Student: What chemical problem does this site pose for a binder?

Tutor: It mixes an oily helical face with an exposed strand edge and polar loops, so a binder must cover hydrophobic side chains while satisfying the hydrogen-bonding groups beside them. The target is a PemK/MazF family toxin from a type II toxin-antitoxin system of Campylobacter helveticus. All structures and outcomes here are computed, with no experimental check.

Student: The target sequence is: MMVLSNEICKGDIYLIQFDPTIGDEIAKTRPAVILDNNYSNLELRIVVPITSWQDKFETWDWMLKLNANTLNGLAKDSAINCYQIKSISLERFVKKIGVVNPHTLKMINLIITSILLILFRS

The starting nanobody, our first reference, is: QVQLQESGGGLVQPGGSLRLSCAASGSTSKLHFMGWYRQVPGKERELVATIILSFLTFFADSARGRFTISRGNAKNTVYLQMNNLKPEDTAVYYCWSQSKNADVPGTWGQGTQVTVSS

Structure prediction before any mutation:
Amino acid sequence: MMVLSNEICKGDIYLIQFDPTIGDEIAKTRPAVILDNNYSNLELRIVVPITSWQDKFETWDWMLKLNANTLNGLAKDSAINCYQIKSISLERFVKKIGVVNPHTLKMINLIITSILLILFRS
Amino acid sequence: QVQLQESGGGLVQPGGSLRLSCAASGSTSKLHFMGWYRQVPGKERELVATIILSFLTFFADSARGRFTISRGNAKNTVYLQMNNLKPEDTAVYYCWSQSKNADVPGTWGQGTQVTVSS
């Protein structure tokens, strides 16, 4: 059964198949946070992937920690990797597992806009 | 728990400068975001500037080019250098901090008044 784009909401967490990938691109089937409001006519959504938490991420500016709970559907302490933001096909979507709270979305957006604004300096 | 204490507010003439300081105490290890919001009575708090760890910064359009943000040597203190101040910068300035854990709400200071008036 194909997941329809209008069923996918900003702040949802979906399991997403990221393979095939190249180089340092995030791989495997992983949770990801949906960032966009289904703005385009394309069958694409903008996401940031989630991986297992590692202590080294404490010093990585773009990594946010997310503890597992019943709302987000995560199995263990995890990291939102804001640097691996990507636009992906609906064909990669497996299933919804939960949601993040609005505060988490604000933090993700703040990191992403901070990274992007550095790139736009004149 | 983290407690935030602002200082450095006051009355200044248009075109003048102020440096706000915010000291964090309590469970301050691993504060990820620190920054400043401001509030005019009757309006919501608005973001002015943030710094992530010691390096990645963000500024609201109204602040860009006039304000700078930095963290102190121990990283438990954040500074907002405000230059070329304008009357529309008059507000209560709140220090804000957020841990790495995105599920936990951030912490607010009690605020410091900045008044820009001739």
């Amino acid at each position: 059964m194909m997941v329809l784009s209008n069923e996918i909401c900003k702040g949802d967490i979906y399991l997403i198949q990221f393979d095939p990938t190249i180089g340092d691109e995030i791989a495997k089937t992983r949770p990801a946070v949906i960032l966009d409001n289904n703005y385009s006519n394309l069958e694409l959504r903008i996401v940031v992937p989630i991986t297992s938490w590692q202590d080294k991420f404490e010093t990585w500016d773009w990594m946010l920690k997310l503890n597992a709970n019943t709302l987000n559907g995560l199995a263990k302490d995890s990291a939102i990797n804001c640097y691996q933001i990507k636009s992906i096909s609906l064909e990669r979507f497996v299933k919804k597992i939960g949601v993040v709270n609005p505060h988490t979305l604000k933090m993700i957006n703040l990191i992403i806009t901070s990274i992007l604004l550095i790139l736009f300096r004149s | 728990q983290v407690q935030l204490q602002e200082s450095g507010g006051g009355l200044v003439q248009p075109g003048g400068s102020l440096r706000l300081s915010c000291a964090a105490s309590g469970s301050t290890s691993k504060l990820h975001f620190m920054g400043w919001y401001r509030q005019v009575p009757g309006k919501e708090r608005e973001l002015v500037a943030t710094i992530i760890l010691s390096f990645l910064t963000f500024f609201a359009d109204s602040a860009r080019g006039r304000f700078t943000i930095s963290r102190g040597n121990a990283k438990n203190t954040v500074y907002l250098q405000m230059n070329n101040l304008k009357p529309e910068d008059t507000a209560v300035y709140y220090c804000w901090s957020q841990s790495k854990n995105a599920d936990v709400p951030g912490t607010w200071g009690q605020g410091t008044q900045v008044t820009v008036s001739s």

Numbering is sequential along each chain, with no antibody scheme. Where does the binder sit?

Tutor: Its F33 in CDR1, L56 and F58 in CDR2, and W96 in CDR3 cover the target helix running from H103 to R121. Binder K100 and A102 pair backbone to backbone with the target's strand at K65.

Student: The first round makes binder changes T50->I/L53->K/D103->V. Is that predicted to strengthen or weaken binding?

Tutor: To weaken it, so the reference stays. In CDR2, I50 still meets target L110, while K53 shifts from target T59 to D61. In CDR3, V103 trades target L66 for N67. Binder I52, F58 and Q98 each lose some packing, which may explain the decline, though no single change can be blamed.

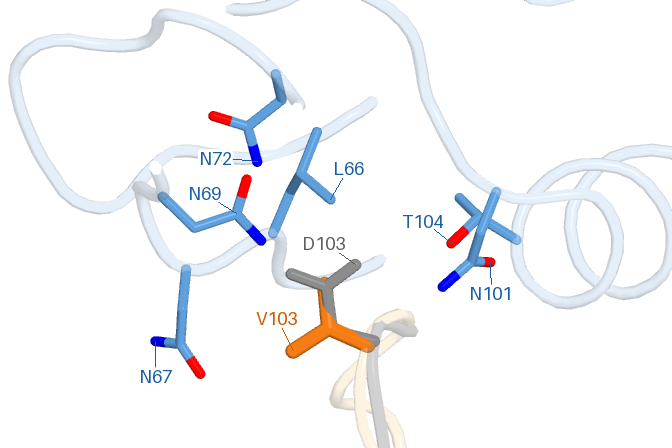
Binder D103->V near target L66 and N67, with the old side chain gray, the new one orange and target residues blue. Here and below, any dashes link polar atoms that lie close in one sampled model; the description keeps to bonds found in a majority of the models.

Student: How does S54->T/F58->S/A102->V change binding?

Tutor: It leaves predicted binding about as is, and the reference stands. T54 gains a hydrogen bond to target D61, and V102 extends its packing to target L66 and M107. But S58 gives up the ring's hold on target L110, T113 and L117. Gains and losses may cancel.

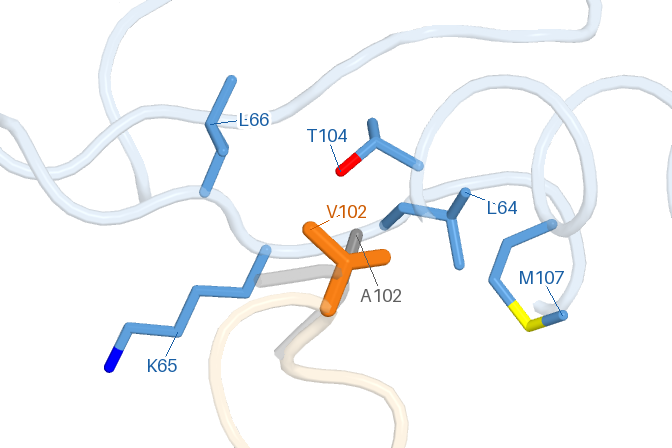
Binder A102->V beside target L64, L66, T104 and M107.

Student: Does T57->S/F58->V/D103->K render the binder less effective?

Tutor: Yes, far less in the prediction, with no reliable pose to inspect. Binder T57 only grazed target S114, F58 lay on the helix, and D103 met target L66. Losing the ring was tolerated in the previous combination, so that alone is a doubtful explanation.

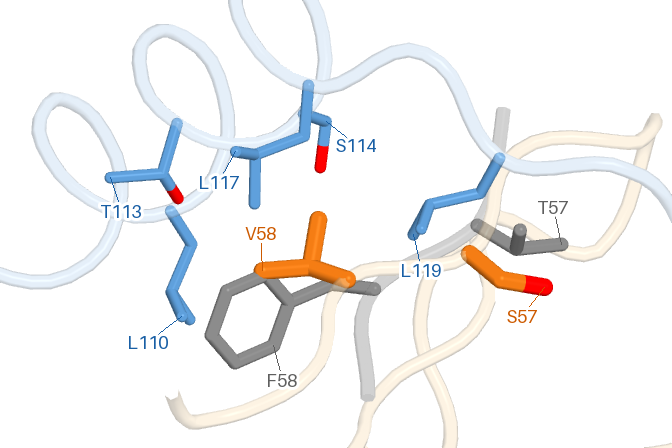
Binder F58->V/T57->S near target L110, T113, S114 and L117.

Student: Would you keep F33->P/L56->I/F58->Y or drop it?

Tutor: Drop it; predicted binding suffers badly and the placement becomes uncertain. All three original side chains lay against the target helix, F33 also reaching target L64. Proline restricts the backbone, isoleucine branches close to it, and tyrosine adds a hydroxyl near oily surface. Any of these could matter.

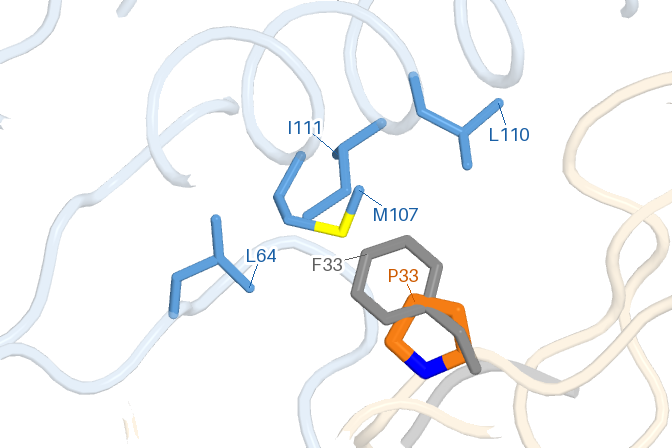
Binder F33->P, overlaid on the reference pose, with target L64, M107, L110 and I111.

Student: Is T50->A alone predicted to strengthen or weaken binding?

Tutor: Neither, so we keep T50. Alanine still touches target L110, binder L47 joins it there, and the CDR2 backbone gains hydrogen bonds to target D61 and S114. Threonine's hydroxyl appears dispensable.

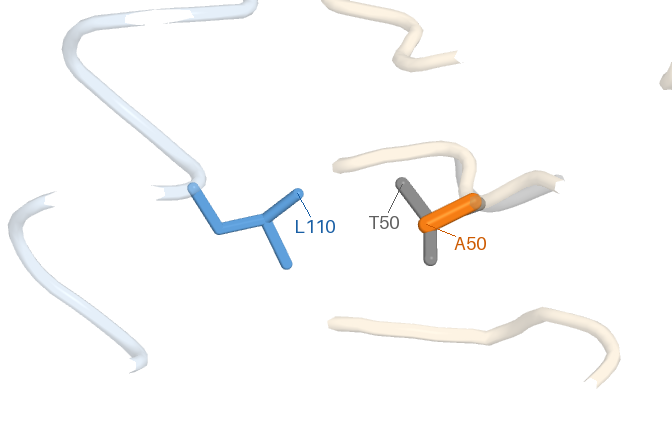
Binder T50->A beside target L110.

Student: What does L53->I/L56->I/A102->F do?

Tutor: It erodes predicted binding severely, so we discard it. I53 loses target T59, and I56 only skims the helix that leucine packed against. F102 touches target L64, T104 and M107 but loses the backbone hydrogen bonds to target K65 and T104. The ring may be prying CDR3 off the strand.

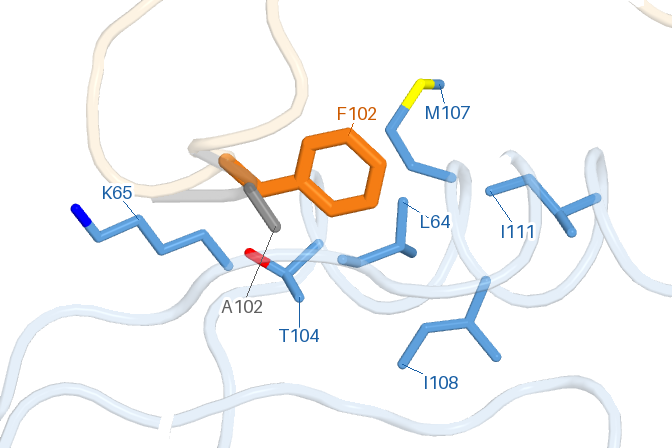
Binder A102->F among target L64, K65, T104 and M107.

Student: Does F33->N/I52->L/L53->G make the binder less effective?

Tutor: No, it is predicted to be more effective, and becomes the reference. N33 gives up most of the ring's hydrophobic contact, while L52 moves from target D61 and I111 to L110 and I111. G53 loses target T59. Binder H32 leaves target D61, but the backbone of binder F55 and L56 now hydrogen-bonds to that aspartate, and binder N101 bonds to target N67. Glycine may let CDR2 settle differently, though the changes share the credit.

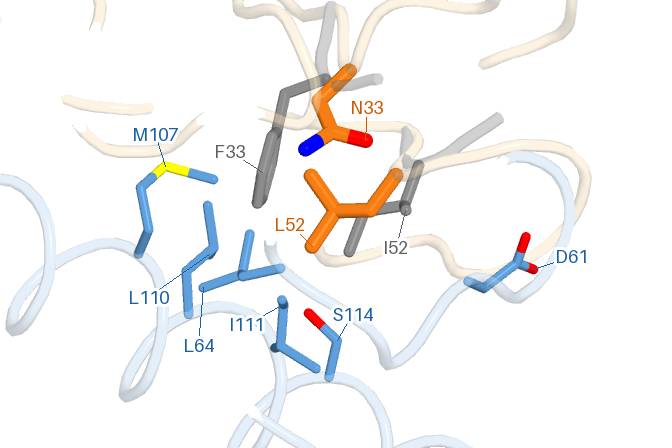
Binder I52->L/F33->N near target D61, M107, L110 and I111.

Student: Keep or drop T50->F/L52->T/D103->Y?

Tutor: Drop it; modelled binding falls steeply and no dependable pose emerges. In the reference, binder T50 grazes target L110, L52 packs on the helix, and D103 hydrogen-bonds to the target's N101. The new rings might crowd these spots, but that is a guess.

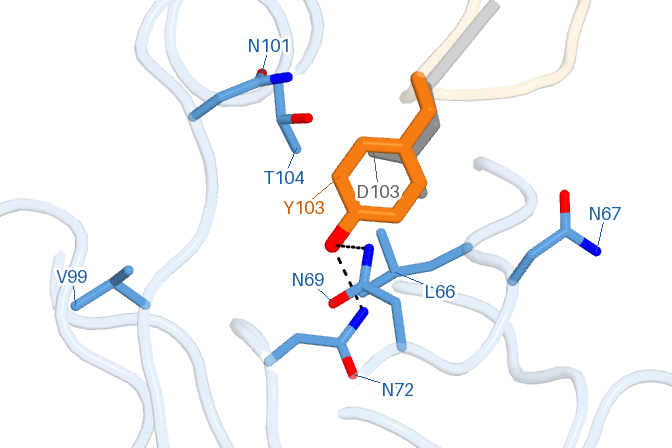
Binder D103->Y near target L66, N67, N101 and T104.

Student: Is F55->L predicted to strengthen or weaken binding?

Tutor: Neither, and F55 stays. This CDR2 position hydrogen-bonds to target D61 through its backbone, which leucine does equally well. The ring seems to add little.

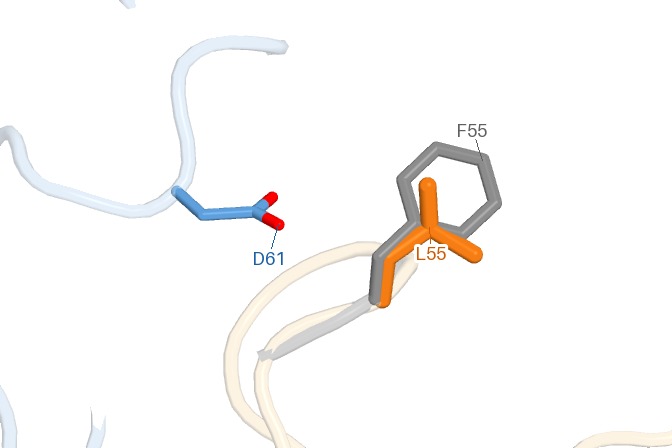
Binder F55->L beside target D61.

Student: How does G53->E/K100->M/A102->Y affect binding?

Tutor: It sharply erodes predicted binding, leaving no trustworthy pose, so it is dropped. Binder K100 hydrogen-bonded to the backbone of target W60 and M63, which methionine's side chain cannot reproduce. E53 also brings negative charge near target D61, and Y102 puts a ring where alanine sat by target K65 and T104. Each is a plausible cause.

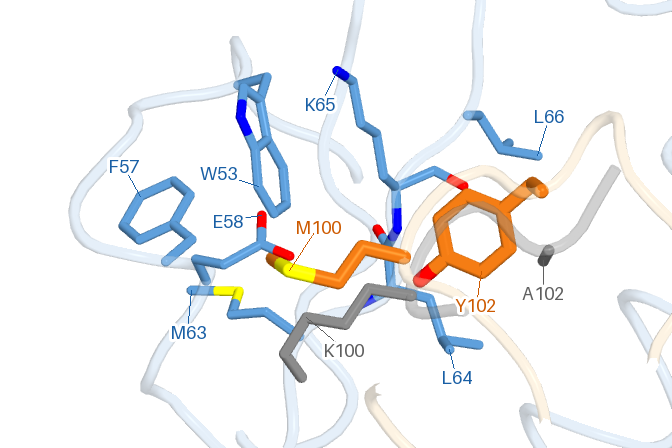
Binder A102->Y/K100->M, overlaid on the reference pose, with target F57, E58, M63 and K65.

Student: Does L52->T/A102->V/D103->N render it less effective?

Tutor: No, predicted binding improves, giving a new reference. T52 leaves the helix to hydrogen-bond with target D61, and binder H32 returns there too. V102 keeps the pairing with target K65 and adds packing on L64 and M107. N103 exchanges its bond to target N101 for one to target N67's backbone, and packs on L66. Valine plausibly fills space without displacing the loop. T52 also appeared in a much poorer variant, so its companions evidently matter.

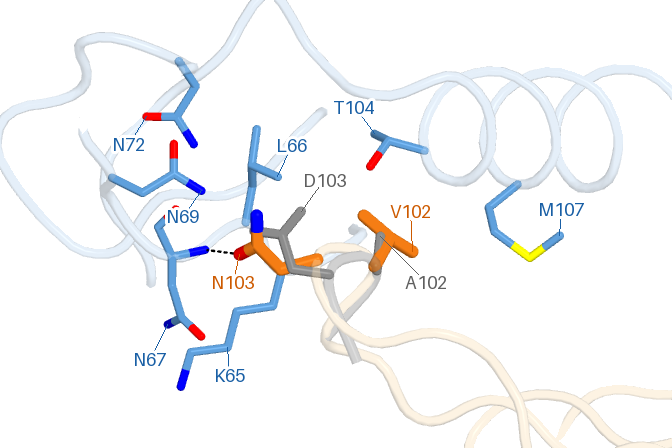
Binder A102->V/D103->N near target K65, L66, N67 and M107.

Student: Would you keep T57->K/V102->W/G106->K?

Tutor: No; predicted binding suffers greatly, and the pose is unresolved. Binder T57 and G106 only brushed target S114 and H103, respectively, whereas V102 nestled against target L64, T104 and M107. I suspect tryptophan's bulk, since each ring at 102 has accompanied a large drop, though always with other changes.

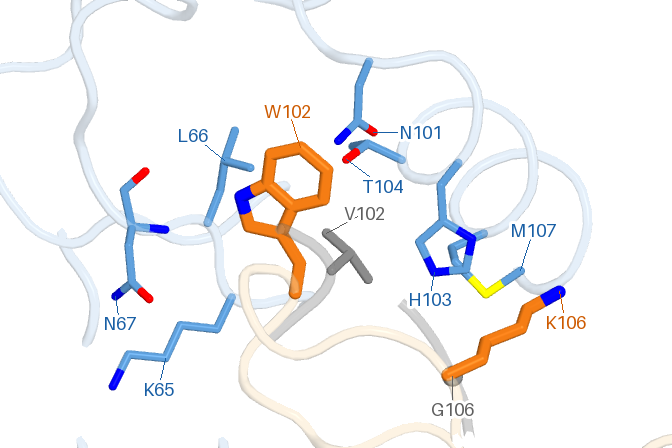
Binder V102->W/G106->K, overlaid on the reference pose, with target K65, H103, T104 and M107.

Student: Is S54->G predicted to strengthen or weaken binding?

Tutor: To strengthen it, and this becomes the reference. Serine hydrogen-bonded to target D61; glycine does so through its backbone. Farther off, binder N103 gains a backbone bond to target N101 and loses packing on target N67. This change stands alone, so it earns the credit, perhaps because glycine lets the CDR2 turn face the aspartate with less strain.

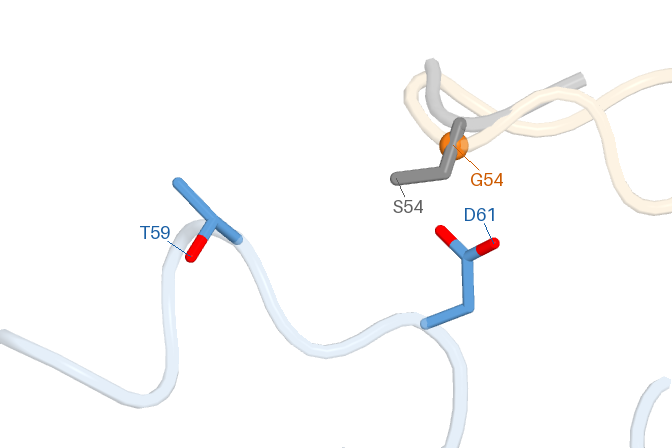
Binder S54->G near target T59 and D61.

Student: What does F55->H/K100->S/G106->I do to binding?

Tutor: The predictions show a heavy loss and no credible pose, so we discard it. Binder F55 and G106 made only glancing contact, with target D61 and H103. K100, however, reached the backbone of target F57, W60 and M63. Serine is too short and lacks the charge, making it my main suspect.

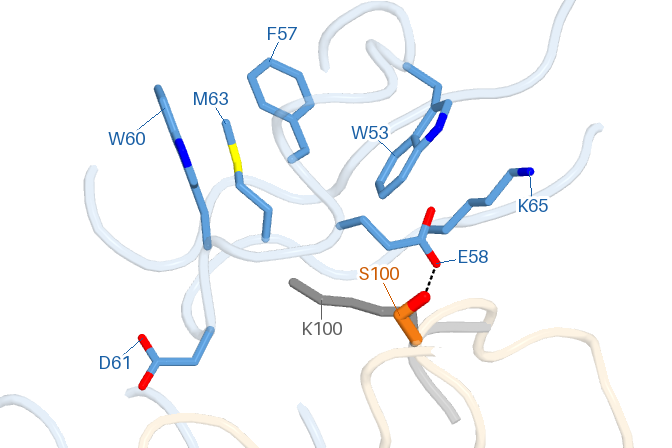
Binder K100->S with target F57, E58, W60 and M63.

Student: Does H32->F/T57->K/G106->P make the binder less effective?

Tutor: No, about equally effective as modelled, so the reference holds. F32 keeps the packing on target D61 and I111 but loses the hydrogen bond to D61's backbone. K57 remains peripheral, and P106 packs on target H103, perhaps compensating. Lysine at 57 is therefore tolerable, at least in this company.

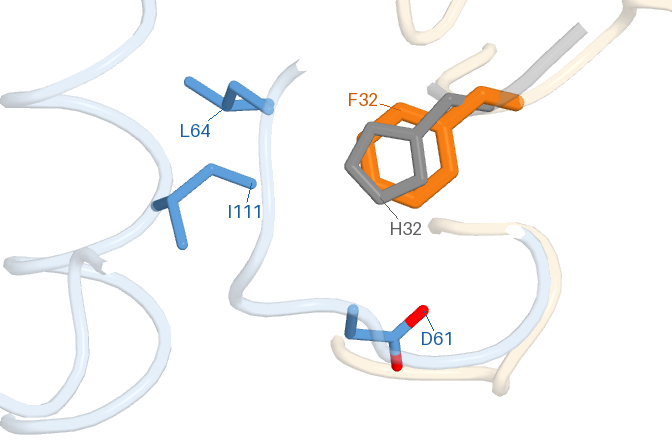
Binder H32->F beside target D61, L64 and I111.

Student: Keep or drop binder N101->R?

Tutor: Either way; predicted binding hardly shifts, and asparagine stays. Arginine retains the hydrogen bond to target N67 and adds packing there, but binder N103 loses its bond to that residue's backbone and V102 loses packing on target T104. It looks like an even trade.

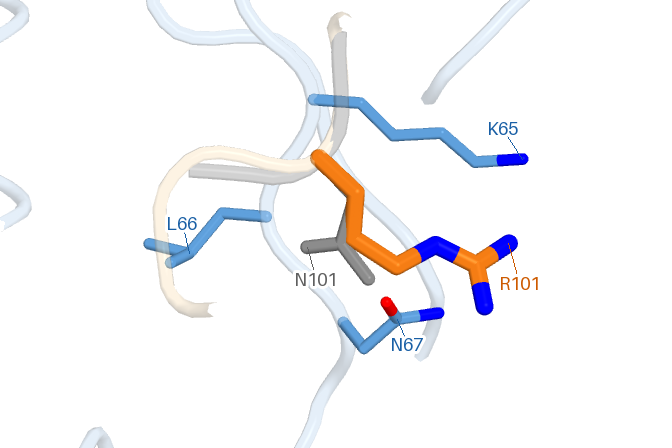
Binder N101->R near target K65, L66 and N67.

Student: Is T52->F/F59->Y/N101->Y predicted to strengthen or weaken binding?

Tutor: To weaken it, so it is dropped. F52 abandons target D61 for M107, L110 and I111. Y59 loses target R121, and binder F58 slips off target S114 and L117. Y101 swaps its hydrogen bond with target N67 for bonds to K65 and D77. The new contacts apparently fail to repay the disturbance to CDR2.

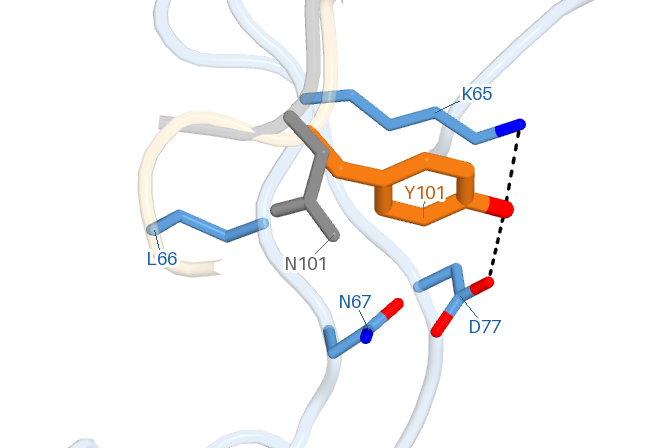
Binder N101->Y with target K65, N67 and D77.

Student: Which design comes out best overall?

Tutor: The reference set by S54->G. It carries F33->N/I52->T/L53->G/S54->G/A102->V/D103->N, has a confidently modelled interface, and is predicted to bind far better than the start.

Its sequence is: QVQLQESGGGLVQPGGSLRLSCAASGSTSKLHNMGWYRQVPGKERELVATITGGFLTFFADSARGRFTISRGNAKNTVYLQMNNLKPEDTAVYYCWSQSKNVNVPGTWGQGTQVTVSS

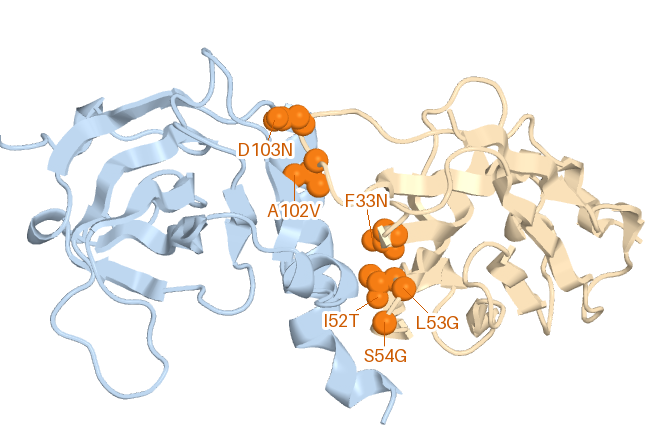
The whole final complex, target pale blue and binder pale orange, with side chains that differ from the start as orange spheres.

Student: So what does this target want from a binder?

Tutor: The predictions favor three things. First, CDR3 should lie along the target's strand at K65, with lysine at binder 100 reaching the neighboring backbone, a compact hydrophobic residue such as valine at 102, and hydrogen-bonding side chains at 101 and 103 facing target N67. Second, target D61 should have polar partners: binder H32, T52 and the backbone of G54, in a turn made flexible by glycine. Third, the target helix should be covered by hydrophobic side chains, here binder L56, F58 and W96, with Q98 hydrogen-bonding to target H103.

They argue against replacing binder K100, placing a ring at 102, or putting isoleucine at 56, though each was seen only alongside other changes. Binder positions 50, 55 and 101 accept some substitution. More oily contact is not automatically favored: the best design gives up F33 and L53, and meets the target's polar groups with small side chains and backbone.